# Reading an antibody interface with a YcfA family protein

The target is a bacterial YcfA family protein.

Target sequence: MSKRDKLWQKANSSPQNLTFNEFETLLEQSGWKFSRQKGSHRLWYSPNGQPLPIQPRKDGKAKPYQVQQFIKYQQEEE

Starting antibody Fv, with VH and VL each numbered sequentially: VH: QVQLQESGPGLVKPSQTLSLTCSFSGFSLSTPNVGVGWIRQPSGKGLEWLAHIWYNDDKKYNPSLKSRLTISKDTSKNQVSLKITSVTAADTAVYFCAHASDLDDAMVYWGQGTLVTVSS VL: DIQMTQSTSSLSASVGDRVTITCRASQSIIFGVNWYQQKPGKAVKLLIYYTDILQSGVPSRFSGSGSGTDYTLTISSLQQEDFATYFCQQVFDSPPTFGQGTKLEIK

Modelled complex:
């Protein structure tokens, strides 16, 4: 399995356990482009130009609703 | 069942320090990623966010009021306190505390509020 | 700070009506809008978070939508218990800010 495929599987099965760094790696490996940071918000764009602002939880994990929005965009763009 | 209750002095004279306490049940500030915030509503006006304190003692303040605000917690008593120094009539409002989580970035459970009037 | 403007301060409607409440941000935001219900003597209640996610226990007649600067809360068939004041809130940028409220009154 590729690194992207392992992270994709983790994001779908256990989004609450995905770290913020793992989430950003998954975005990059999925062809998304980082745009800019404002405060704690980091703005990414999908290959089709859909925006997703993300920020870490206090414990350094990703926010599940943001991971789920990413999954939704990925499924729509397949 | 999550419940929050605000308590305060009711009446405060100008220039004094307003002290508020939020007592809560149904959750603990020992739980990761949980916090308590304070919001106020002047009569006939909208809601204004004041401050948040998180389980790990991370504190956030409204920048327009930061120099006058102090938030603290007592995890063992399930209490959060807010102090506002040098009060004026503009600080007259209903004060709410609310449970927050960084899972949804929303204030899910609120107290019923306590009125504080600043009057000489 | 991002200002949230609810252009309608009061709105009259009848039971069974479809009601739409609007909220406009002073600059473009992405997904970070919540909606709350306030009734006299009652705790404020979260209805919608992240623009369109229904909070657990909230009736499905409530829905949210929007993008950029324009956000809406819709009640598809108004019930007697829905007469209240409704606030939007942005959490996209700090400090989080609220609209001034829209009071929904019985006609």
């Amino acid at each position: 399995m590729s690194k992207r495929d392992k992270l994709w599987q983790k994001a779908n099965s256990s989004p609450q356990n995905l770290t913020f760094n793992e989430f950003e790696t998954l975005l990059e490996q999925s062809g998304w482009k980082f745009s800019r940071q404002k405060g704690s918000h980091r703005l990414w764009y999908s290959p089709n130009g859909q925006p997703l602002p993300i920020q870490p939880r206090k414990d350094g994990k990703a926010k599940p609703y943001q991971v789920q929005q990413f999954i939704k965009y990925q499924q729509e763009e397949e | 069942q999550v419940q929050l209750q605000e308590s305060g002095p009711g009446l405060v004279k100008p220039s004094q320090t307003l002290s508020l306490t939020c007592s809560f049940s149904g959750f603990s500030l020992s739980t990761p990623n949980v916090g308590v915030g304070w919001i106020r509503q002047p009569s006939g006006k909208g809601l204004e966010w004041l401050a948040h304190i998180w389980y790990n003692d991370d504190k956030k303040y409204n920048p327009s009021l930061k120099s006058r605000l102090t938030i603290s917690k007592d995890t063992s008593k399930n209490q959060v306190s807010l102090k506002i120094t040098s009060v004026t009539a503009a600080d007259t409002a209903v004060y709410f505390c609310a449970h927050a989580s960084d899972l949804d970035d929303a204030m899910v459970y609120w107290g019923q509020g306590t009125l504080v009037t600043v009057s000489s | 700070d991002i200002q949230m403007t609810q252009s309608t301060s009061s709105l009259s409607a009848s039971v069974g009506d479809r009601v739409t409440i609007t909220c406009r941000a002073s600059q473009s935001i992405i997904f970070g809008v919540n909606w709350y219900q306030q009734k006299p003597g009652k705790a404020v209640k979260l209805l919608i978070y992240y623009t369109d996610i229904l909070q657990s226990g909230v009736p499905s007649r409530f829905s949210g939508s929007g993008s950029g600067t324009d956000y809406t809360l819709t009640i598809s068939s108004l019930q007697q218990e829905d007469f209240a004041t409704y606030f939007c809130q942005q959490v996209f940028d700090s400090p989080p800010t609220f609209g001034q409220g829209t009071k929904l009154e019985i006609k």

Every structure and every effect on binding described here is computed, and none has been measured.

## CDR-L1 and CDR-H3

Trial 1. What happens when VL I30F replaces a branched aliphatic side chain in CDR-L1 with an aromatic ring?

Prediction: Predicted affinity rises, and the mutation is carried forward into the running best. VL Ile30 rests against target Pro51 and Pro53, and the phenylalanine keeps the same partners. Aromatic faces pair well with proline rings, so a better fit to this nonpolar patch is a plausible cause. The gain comes despite the loss of a salt bridge between VH Asp102 and target Arg57.

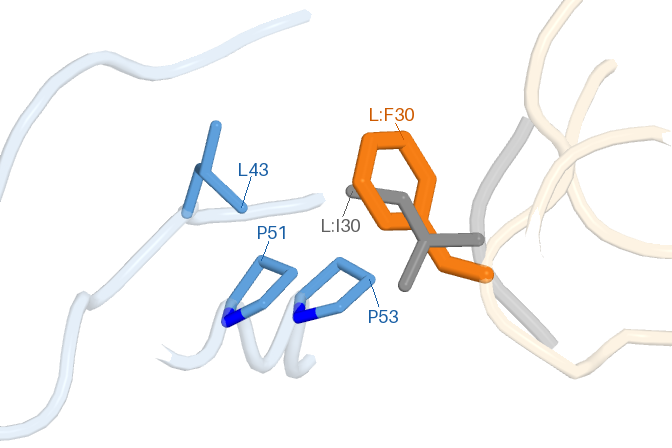
VL I30F is shown with the old side chain in gray, the new one in orange, and target Leu43, Pro51 and Pro53 in blue. Only one of the repeated predictions is pictured each time, with dashes for its possible hydrogen bonds; some don't hold up in repeat predictions, and the text doesn't count them.

Trial 2. How does the design respond to VH D102K, a charge reversal in CDR-H3?

Prediction: The variant is far less likely to bind, by the model, and the running best stands. VH Asp102 lies against target Arg57, hydrogen bonds to the backbone of target Lys58, and uses its own backbone to bond with target Lys63. With lysine there, the antibody cannot be placed reliably on the target. Repulsion from these basic neighbors is the likely reason.

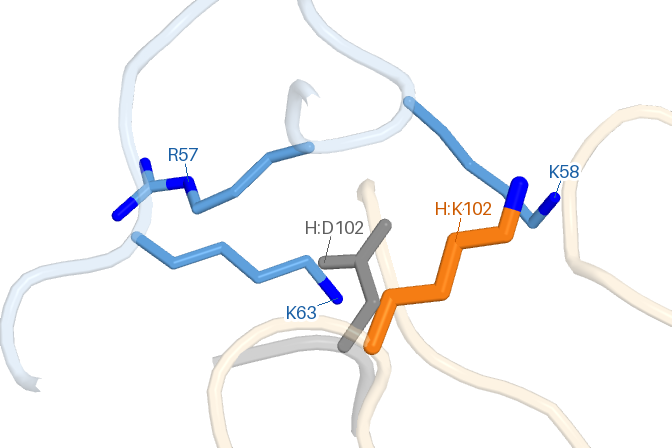
The VH D102K variant is laid onto the earlier design's pose, beside target Arg57, Lys58 and Lys63.

Trial 3. What follows from VH D104I, which exchanges an acid in CDR-H3 for a hydrophobic residue?

Prediction: Predicted binding is much stronger, and this variant becomes the running best. Both side chains only graze target Tyr65, so direct contact does not explain the gain. Elsewhere, VH Asp102 settles against target Lys58, VL Phe30 reaches target Leu43, and VL Phe31 meets target Pro51. In exchange, VH Asn33 loses its hydrogen bond to target Asp59, while VH Leu103 and Asp105 ease away from target Pro64 and Tyr65, respectively. The loop may sit better, or it may help to remove a charge that has no partner on the target.

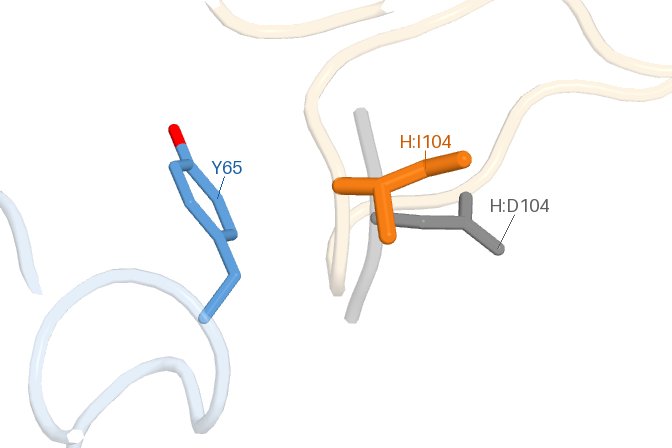
VH D104I is shown with target Tyr65.

## CDR-H2 and CDR-L1

Trial 4. What is the effect of VH W54K, which puts a flexible cation in place of a large ring in CDR-H2?

Prediction: Predicted affinity falls sharply, so the tryptophan stays. VH Trp54 lies along target Lys58, whereas the variant yields no trustworthy model of the complex. An indole ring suits both the hydrocarbon stem and the charged tip of a lysine. The mutation probably removes that support and sets like charges face to face.

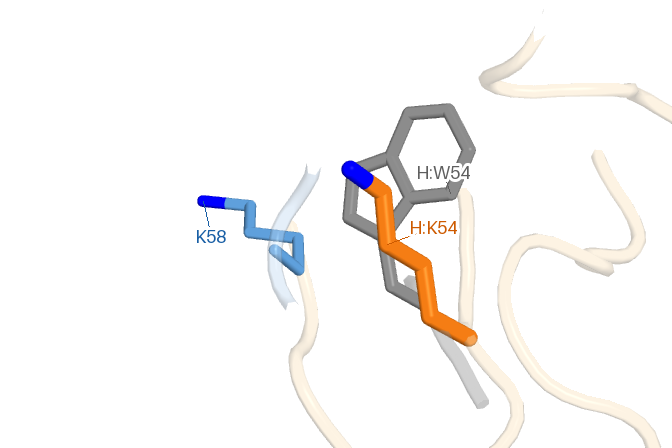
VH W54K appears next to target Lys58.

Trial 5. How does VL F31R, from aromatic to basic in CDR-L1, compare with the running best?

Prediction: It outperforms the running best in silico and takes its place. VL Phe31 touches target Pro51 at this stage, while the arginine lies against Gln69 on a target helix. Around target Tyr65, VH Asp105 regains close contact as VL Tyr49 and Ile53 lose theirs. A long side chain with a polar tip plausibly suits the glutamine, although the shift around the tyrosine may also contribute.

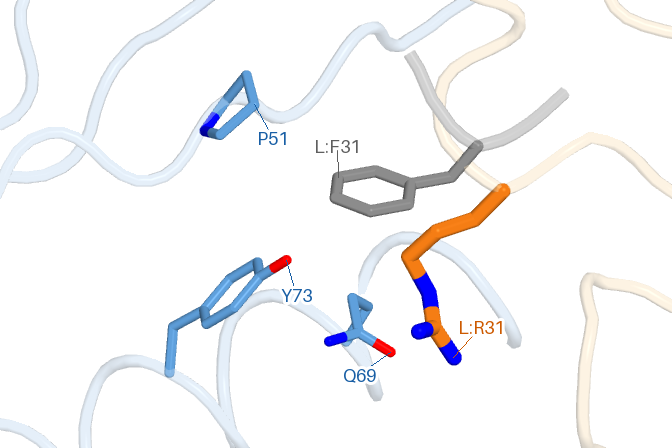
VL F31R is drawn with target Pro51, Gln69 and Tyr73.

Trial 6. What does reversing a CDR-H2 charge with VH D58K do?

Prediction: Predicted binding is weaker, and the mutation is dropped. VH Asp58 forms a salt bridge with target Lys58, which happens to share its number. The new VH lysine still touches that residue but cannot pair with its charge, and VL Arg31 loses contact with target Gln69. VH Asp102 picks up a salt bridge to target Lys58, apparently without making up the difference.

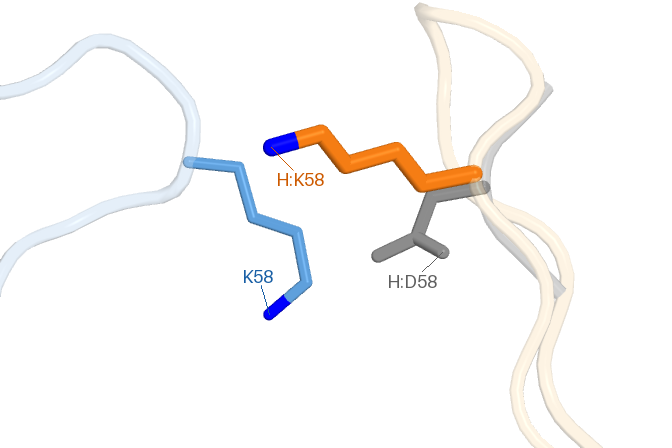
VH D58K is shown beside the target's Lys58.

## In and around CDR-L2 and CDR-L1

Trial 7. What comes of enlarging an aromatic residue in CDR-L2 with VL Y50W?

Prediction: Predicted affinity is lower, and the tyrosine is retained. VL Tyr50 sits against target Tyr65 and Gln69. Tryptophan keeps target Tyr65 but trades Gln69 for Pro53, and VL Arg31 also lets go of that glutamine. The larger ring seems to fit less well beside the helix.

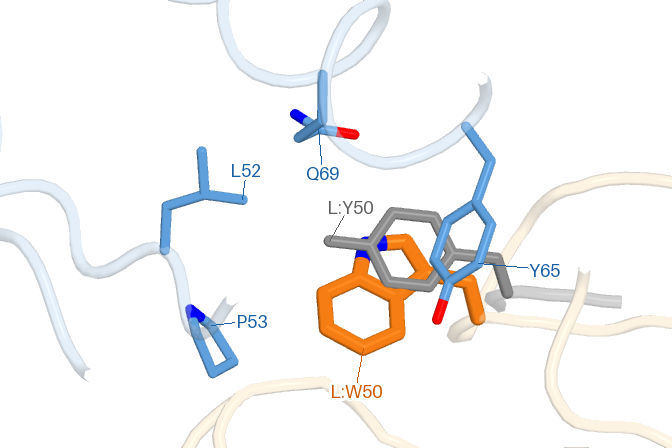
VL Y50W is shown among target Leu52, Pro53, Tyr65 and Gln69.

Trial 8. What changes when VL Y49F removes a hydroxyl group from the adjoining framework?

Prediction: Predicted binding is about the same, and the running best is unchanged. Either ring makes only glancing contact with target Tyr65. The hydroxyl has no hydrogen bond to the target, which probably explains why its removal matters so little.

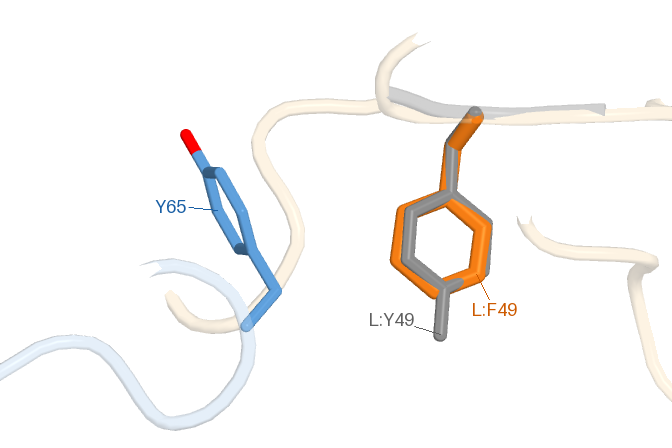
VL Y49F appears with target Tyr65.

Trial 9. How does the design fare with VL R31T, which places a short polar residue in CDR-L1?

Prediction: It underperforms in silico by a wide margin, so arginine stays. VL Arg31 reaches target Gln69, whereas threonine contacts His41 and Pro53 on the target's strands. VL Phe92 loses target Pro53, and VL Tyr49 and Ile53 take over from VH Asp105 in pressing against target Tyr65. Threonine is shorter than both arginine and phenylalanine, and its new partners suggest that the antibody shifts into a less favorable position.

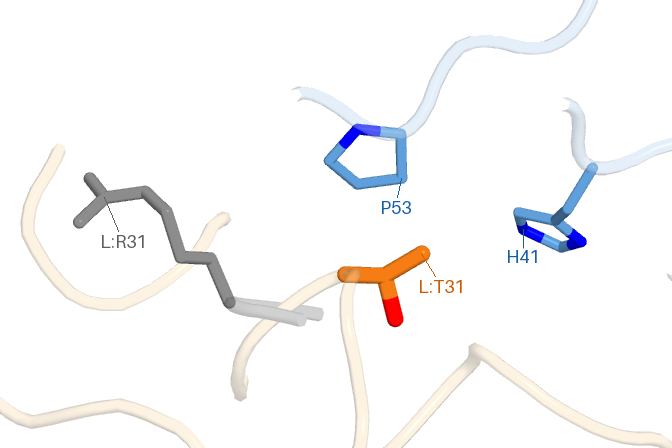
VL R31T is shown with target His41 and Pro53, with the old binder laid onto the new pose.

## CDR-H3 and CDR-L3

Trial 10. What results from VH D105W, which swaps a small acid in CDR-H3 for a bulky aromatic?

Prediction: Predicted affinity is far lower, and the variant is set aside. VH Asp105 nestles against target Lys63 and Tyr65, making a salt bridge to the first and a hydrogen bond to the second. Tryptophan gives up these interactions and merely brushes the lysine, though VH Asn33 gains contact with target Arg57. This site appears to depend on polar pairing that extra surface cannot replace.

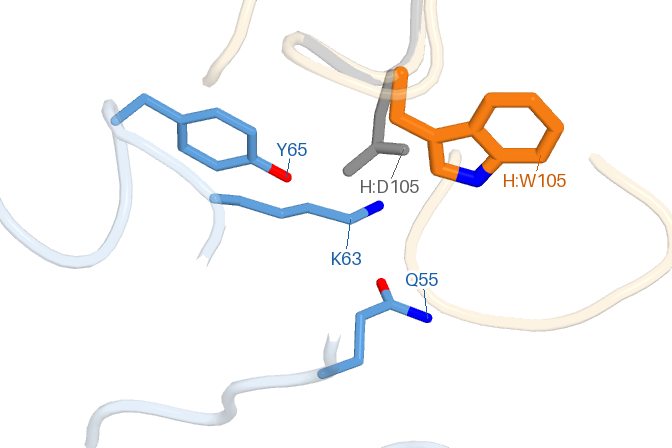
VH D105W is drawn with target Gln55, Lys63 and Tyr65.

Trial 11. What happens when VL S94K adds a positive charge to CDR-L3?

Prediction: The variant is about as likely to bind, by the model, and is not carried forward. Neither serine nor lysine holds a lasting contact with the target. An added positive charge seems to be tolerated where it stays clear of the target's basic side chains.

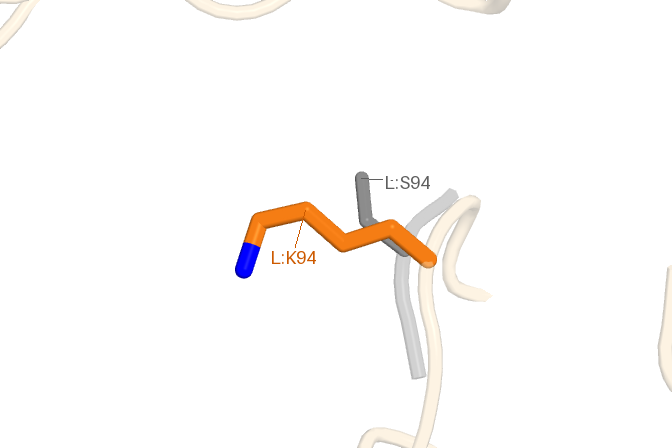
VL S94K is shown with no target residue near enough to be drawn.

## CDR-H2 and CDR-H1

Trial 12. What is the outcome of VH N56D, which turns an amide in CDR-H2 into an acid?

Prediction: Predicted affinity falls, and the running best keeps its asparagine. VH Asn56 only skims target Lys58, while aspartate forms a salt bridge with it. However, VL Arg31 leaves target Gln69, and VH Asp105 loses its close fit to target Tyr65 as VL Tyr49 and Ile53 move in. Target Lys58 already pairs with VH Asp58, so another acid may add too little to offset this rearrangement.

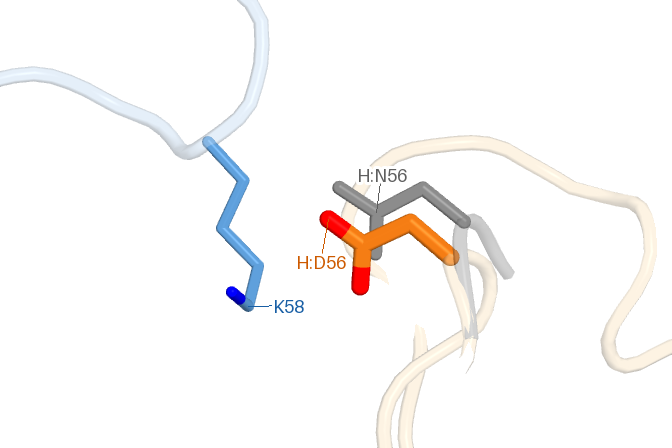
VH N56D is shown beside target Lys58.

Trial 13. How does VH W54D, an acid in place of the CDR-H2 tryptophan, perform?

Prediction: By the model, this variant is less likely to bind, and it is not kept. Aspartate replaces the ring's contact with target Lys58 by a salt bridge. VH Asp102, VH Asp105 and VL Arg31 lose their close fit to target Lys58, Tyr65 and Gln69, respectively. New contacts, from VH Asn33 to target Arg57 and from VL Tyr49 and Ile53 to target Tyr65, do not compensate. Since either charge at VH position 54 does worse than tryptophan, the broad ring is probably what matters.

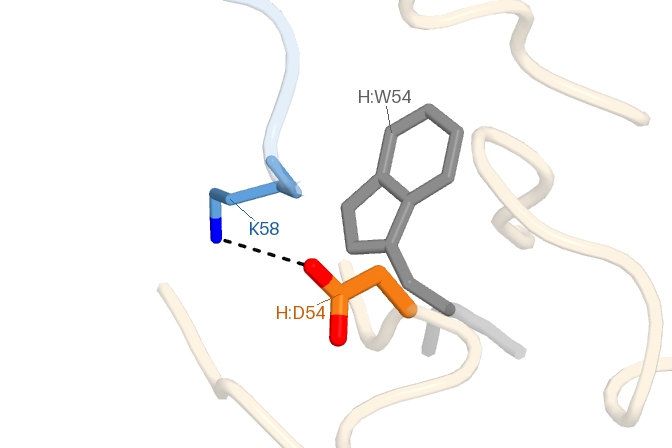
VH W54D appears with target Lys58.

Trial 14. What does an acid in CDR-H1, introduced by VH N33D, do to the design?

Prediction: Predicted affinity holds roughly level, leaving the running best as it is. VH Asn33 has only faint contact with target Arg57 and Asp59. Aspartate makes a salt bridge to the arginine but also comes close to the negative charge of target Asp59. The attraction and repulsion may cancel.

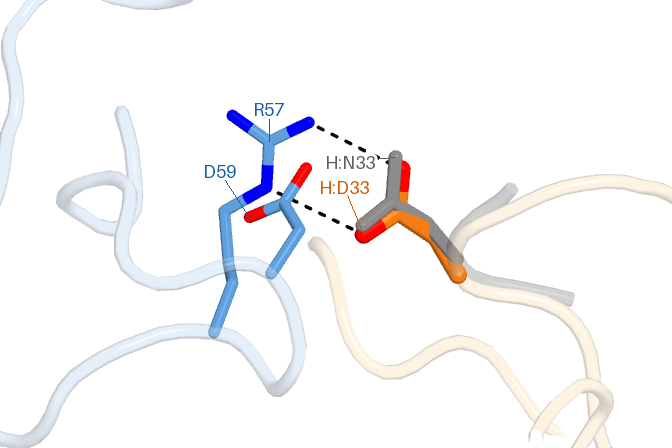
VH N33D is drawn with target Arg57 and Asp59.

## CDR-L3 and the VH loops

Trial 15. What is the effect of trimming a CDR-L3 side chain with VL V91A?

Prediction: The two designs perform about equally in silico, and valine remains. VL Val91 lightly touches target His41, while alanine has no persistent target partner. VL Phe30 also loses contact with target Leu43, which suggests that neither interaction contributes much.

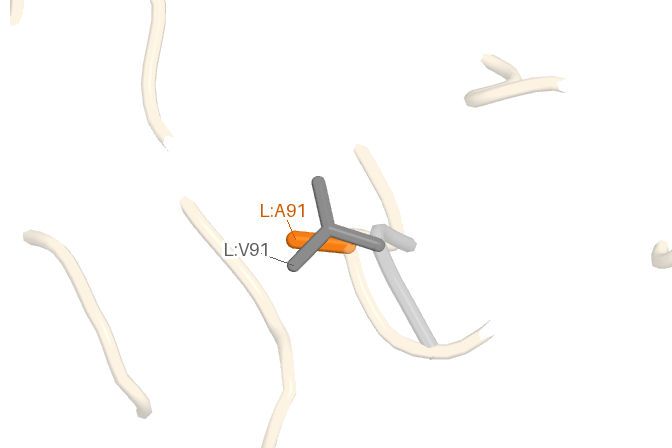
VL V91A is shown with no target residue close enough to appear.

Trial 16. Where does VH D102W, a large neutral ring in CDR-H3, leave the design?

Prediction: Predicted binding is much weaker, so aspartate is retained. In the running best, VH Asp102 touches target Arg57 and Lys58, hydrogen bonds to the Lys58 backbone, and forms a salt bridge with target Lys63. Tryptophan lies against both lysines and preserves the bond from its own backbone to target Lys63, but loses the arginine contact and the carboxylate's interactions. VH Asp105 also loosens from target Lys63 and Tyr65, as does VL Arg31 from target Gln69. Together with VH D102K, this points to a need for a compact acid.

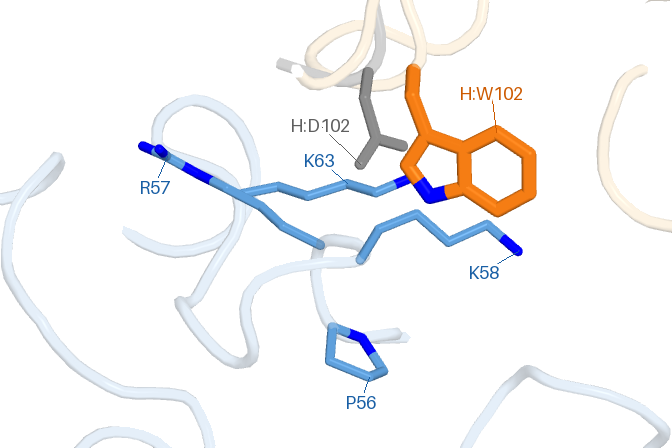
VH D102W is shown among target Pro56, Arg57, Lys58 and Lys63.

Trial 17. What follows when VL F92Y adds a hydroxyl group to a ring in CDR-L3?

Prediction: There is little change in predicted affinity, and phenylalanine stays. Both residues rest on target His41 and Pro53 and hydrogen bond to the histidine through their backbone. Tyrosine lacks the contact with target Lys38, but the shared ring and backbone seem to do most of the work.

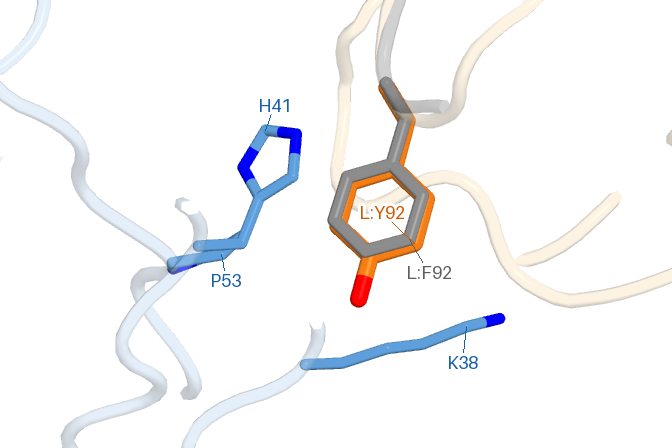
VL F92Y appears with target Lys38, His41 and Pro53.

Trial 18. How does VH Y55W, a larger aromatic in CDR-H2, compare with the running best?

Prediction: Predicted binding is essentially unchanged, and the mutation is not adopted. VH Tyr55 lies against target Lys58, whereas tryptophan only grazes target Asp59. The contacts do not show why this loss costs so little, though VH Trp54 and Asp58 may hold the lysine well enough.

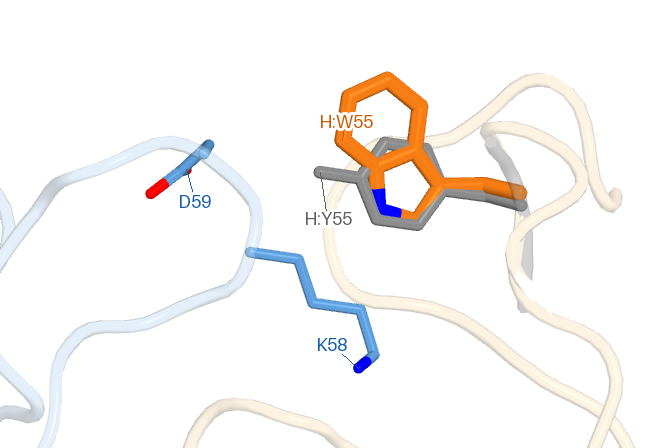
VH Y55W is drawn with target Lys58 and Asp59.

## The whole interface

The overall best design carries VL I30F, VH D104I and VL F31R. It far outperforms the starting design in silico, and its interface is modelled with confidence.

Final sequence: VH: QVQLQESGPGLVKPSQTLSLTCSFSGFSLSTPNVGVGWIRQPSGKGLEWLAHIWYNDDKKYNPSLKSRLTISKDTSKNQVSLKITSVTAADTAVYFCAHASDLIDAMVYWGQGTLVTVSS VL: DIQMTQSTSSLSASVGDRVTITCRASQSIFRGVNWYQQKPGKAVKLLIYYTDILQSGVPSRFSGSGSGTDYTLTISSLQQEDFATYFCQQVFDSPPTFGQGTKLEIK

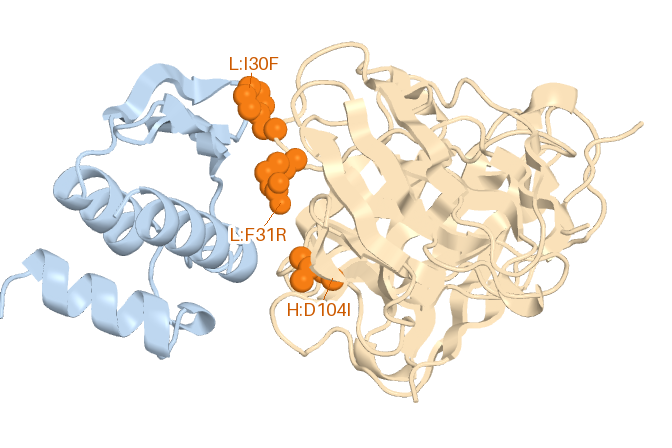
The whole final complex is shown with the target in pale blue, the binder in pale orange, and the side chains that differ from the start as orange spheres.

On the VH side, the predictions favor compact acids facing the target's basic residues Arg57, Lys58 and Lys63. VH Asp102 and Asp105 both pair with target Lys63, and every replacement tried for them carries a large predicted cost. Target Lys58 is best served by an acid at VH position 58 together with the broad ring of VH Trp54. At VH position 104, which hardly meets the target, isoleucine is strongly preferred to aspartate for reasons the contacts leave open.

On the VL side, the predictions favor aromatic rings over the target's strands: phenylalanine at VL position 30 against target Pro51 and Pro53, and phenylalanine or tyrosine at VL position 92 against target His41 and Pro53. Along the helix, they favor VL Tyr50 beside target Tyr65 and Gln69, with the long, polar VL Arg31 also reaching that glutamine. VH positions 33 and 55 and VL positions 49, 91 and 94 tolerate the mutations tried without benefiting from them.

The predictions argue against lysine at VH positions 54, 58 and 102, tryptophan at VH positions 102 and 105 or VL position 50, and a short side chain such as threonine at VL position 31. They also give no reason to add acids simply because the target is basic. Aspartate at VH position 33, 54 or 56 creates a salt bridge without raising predicted affinity, so a new charge pair has to be weighed against nearby like charges and the contacts it displaces.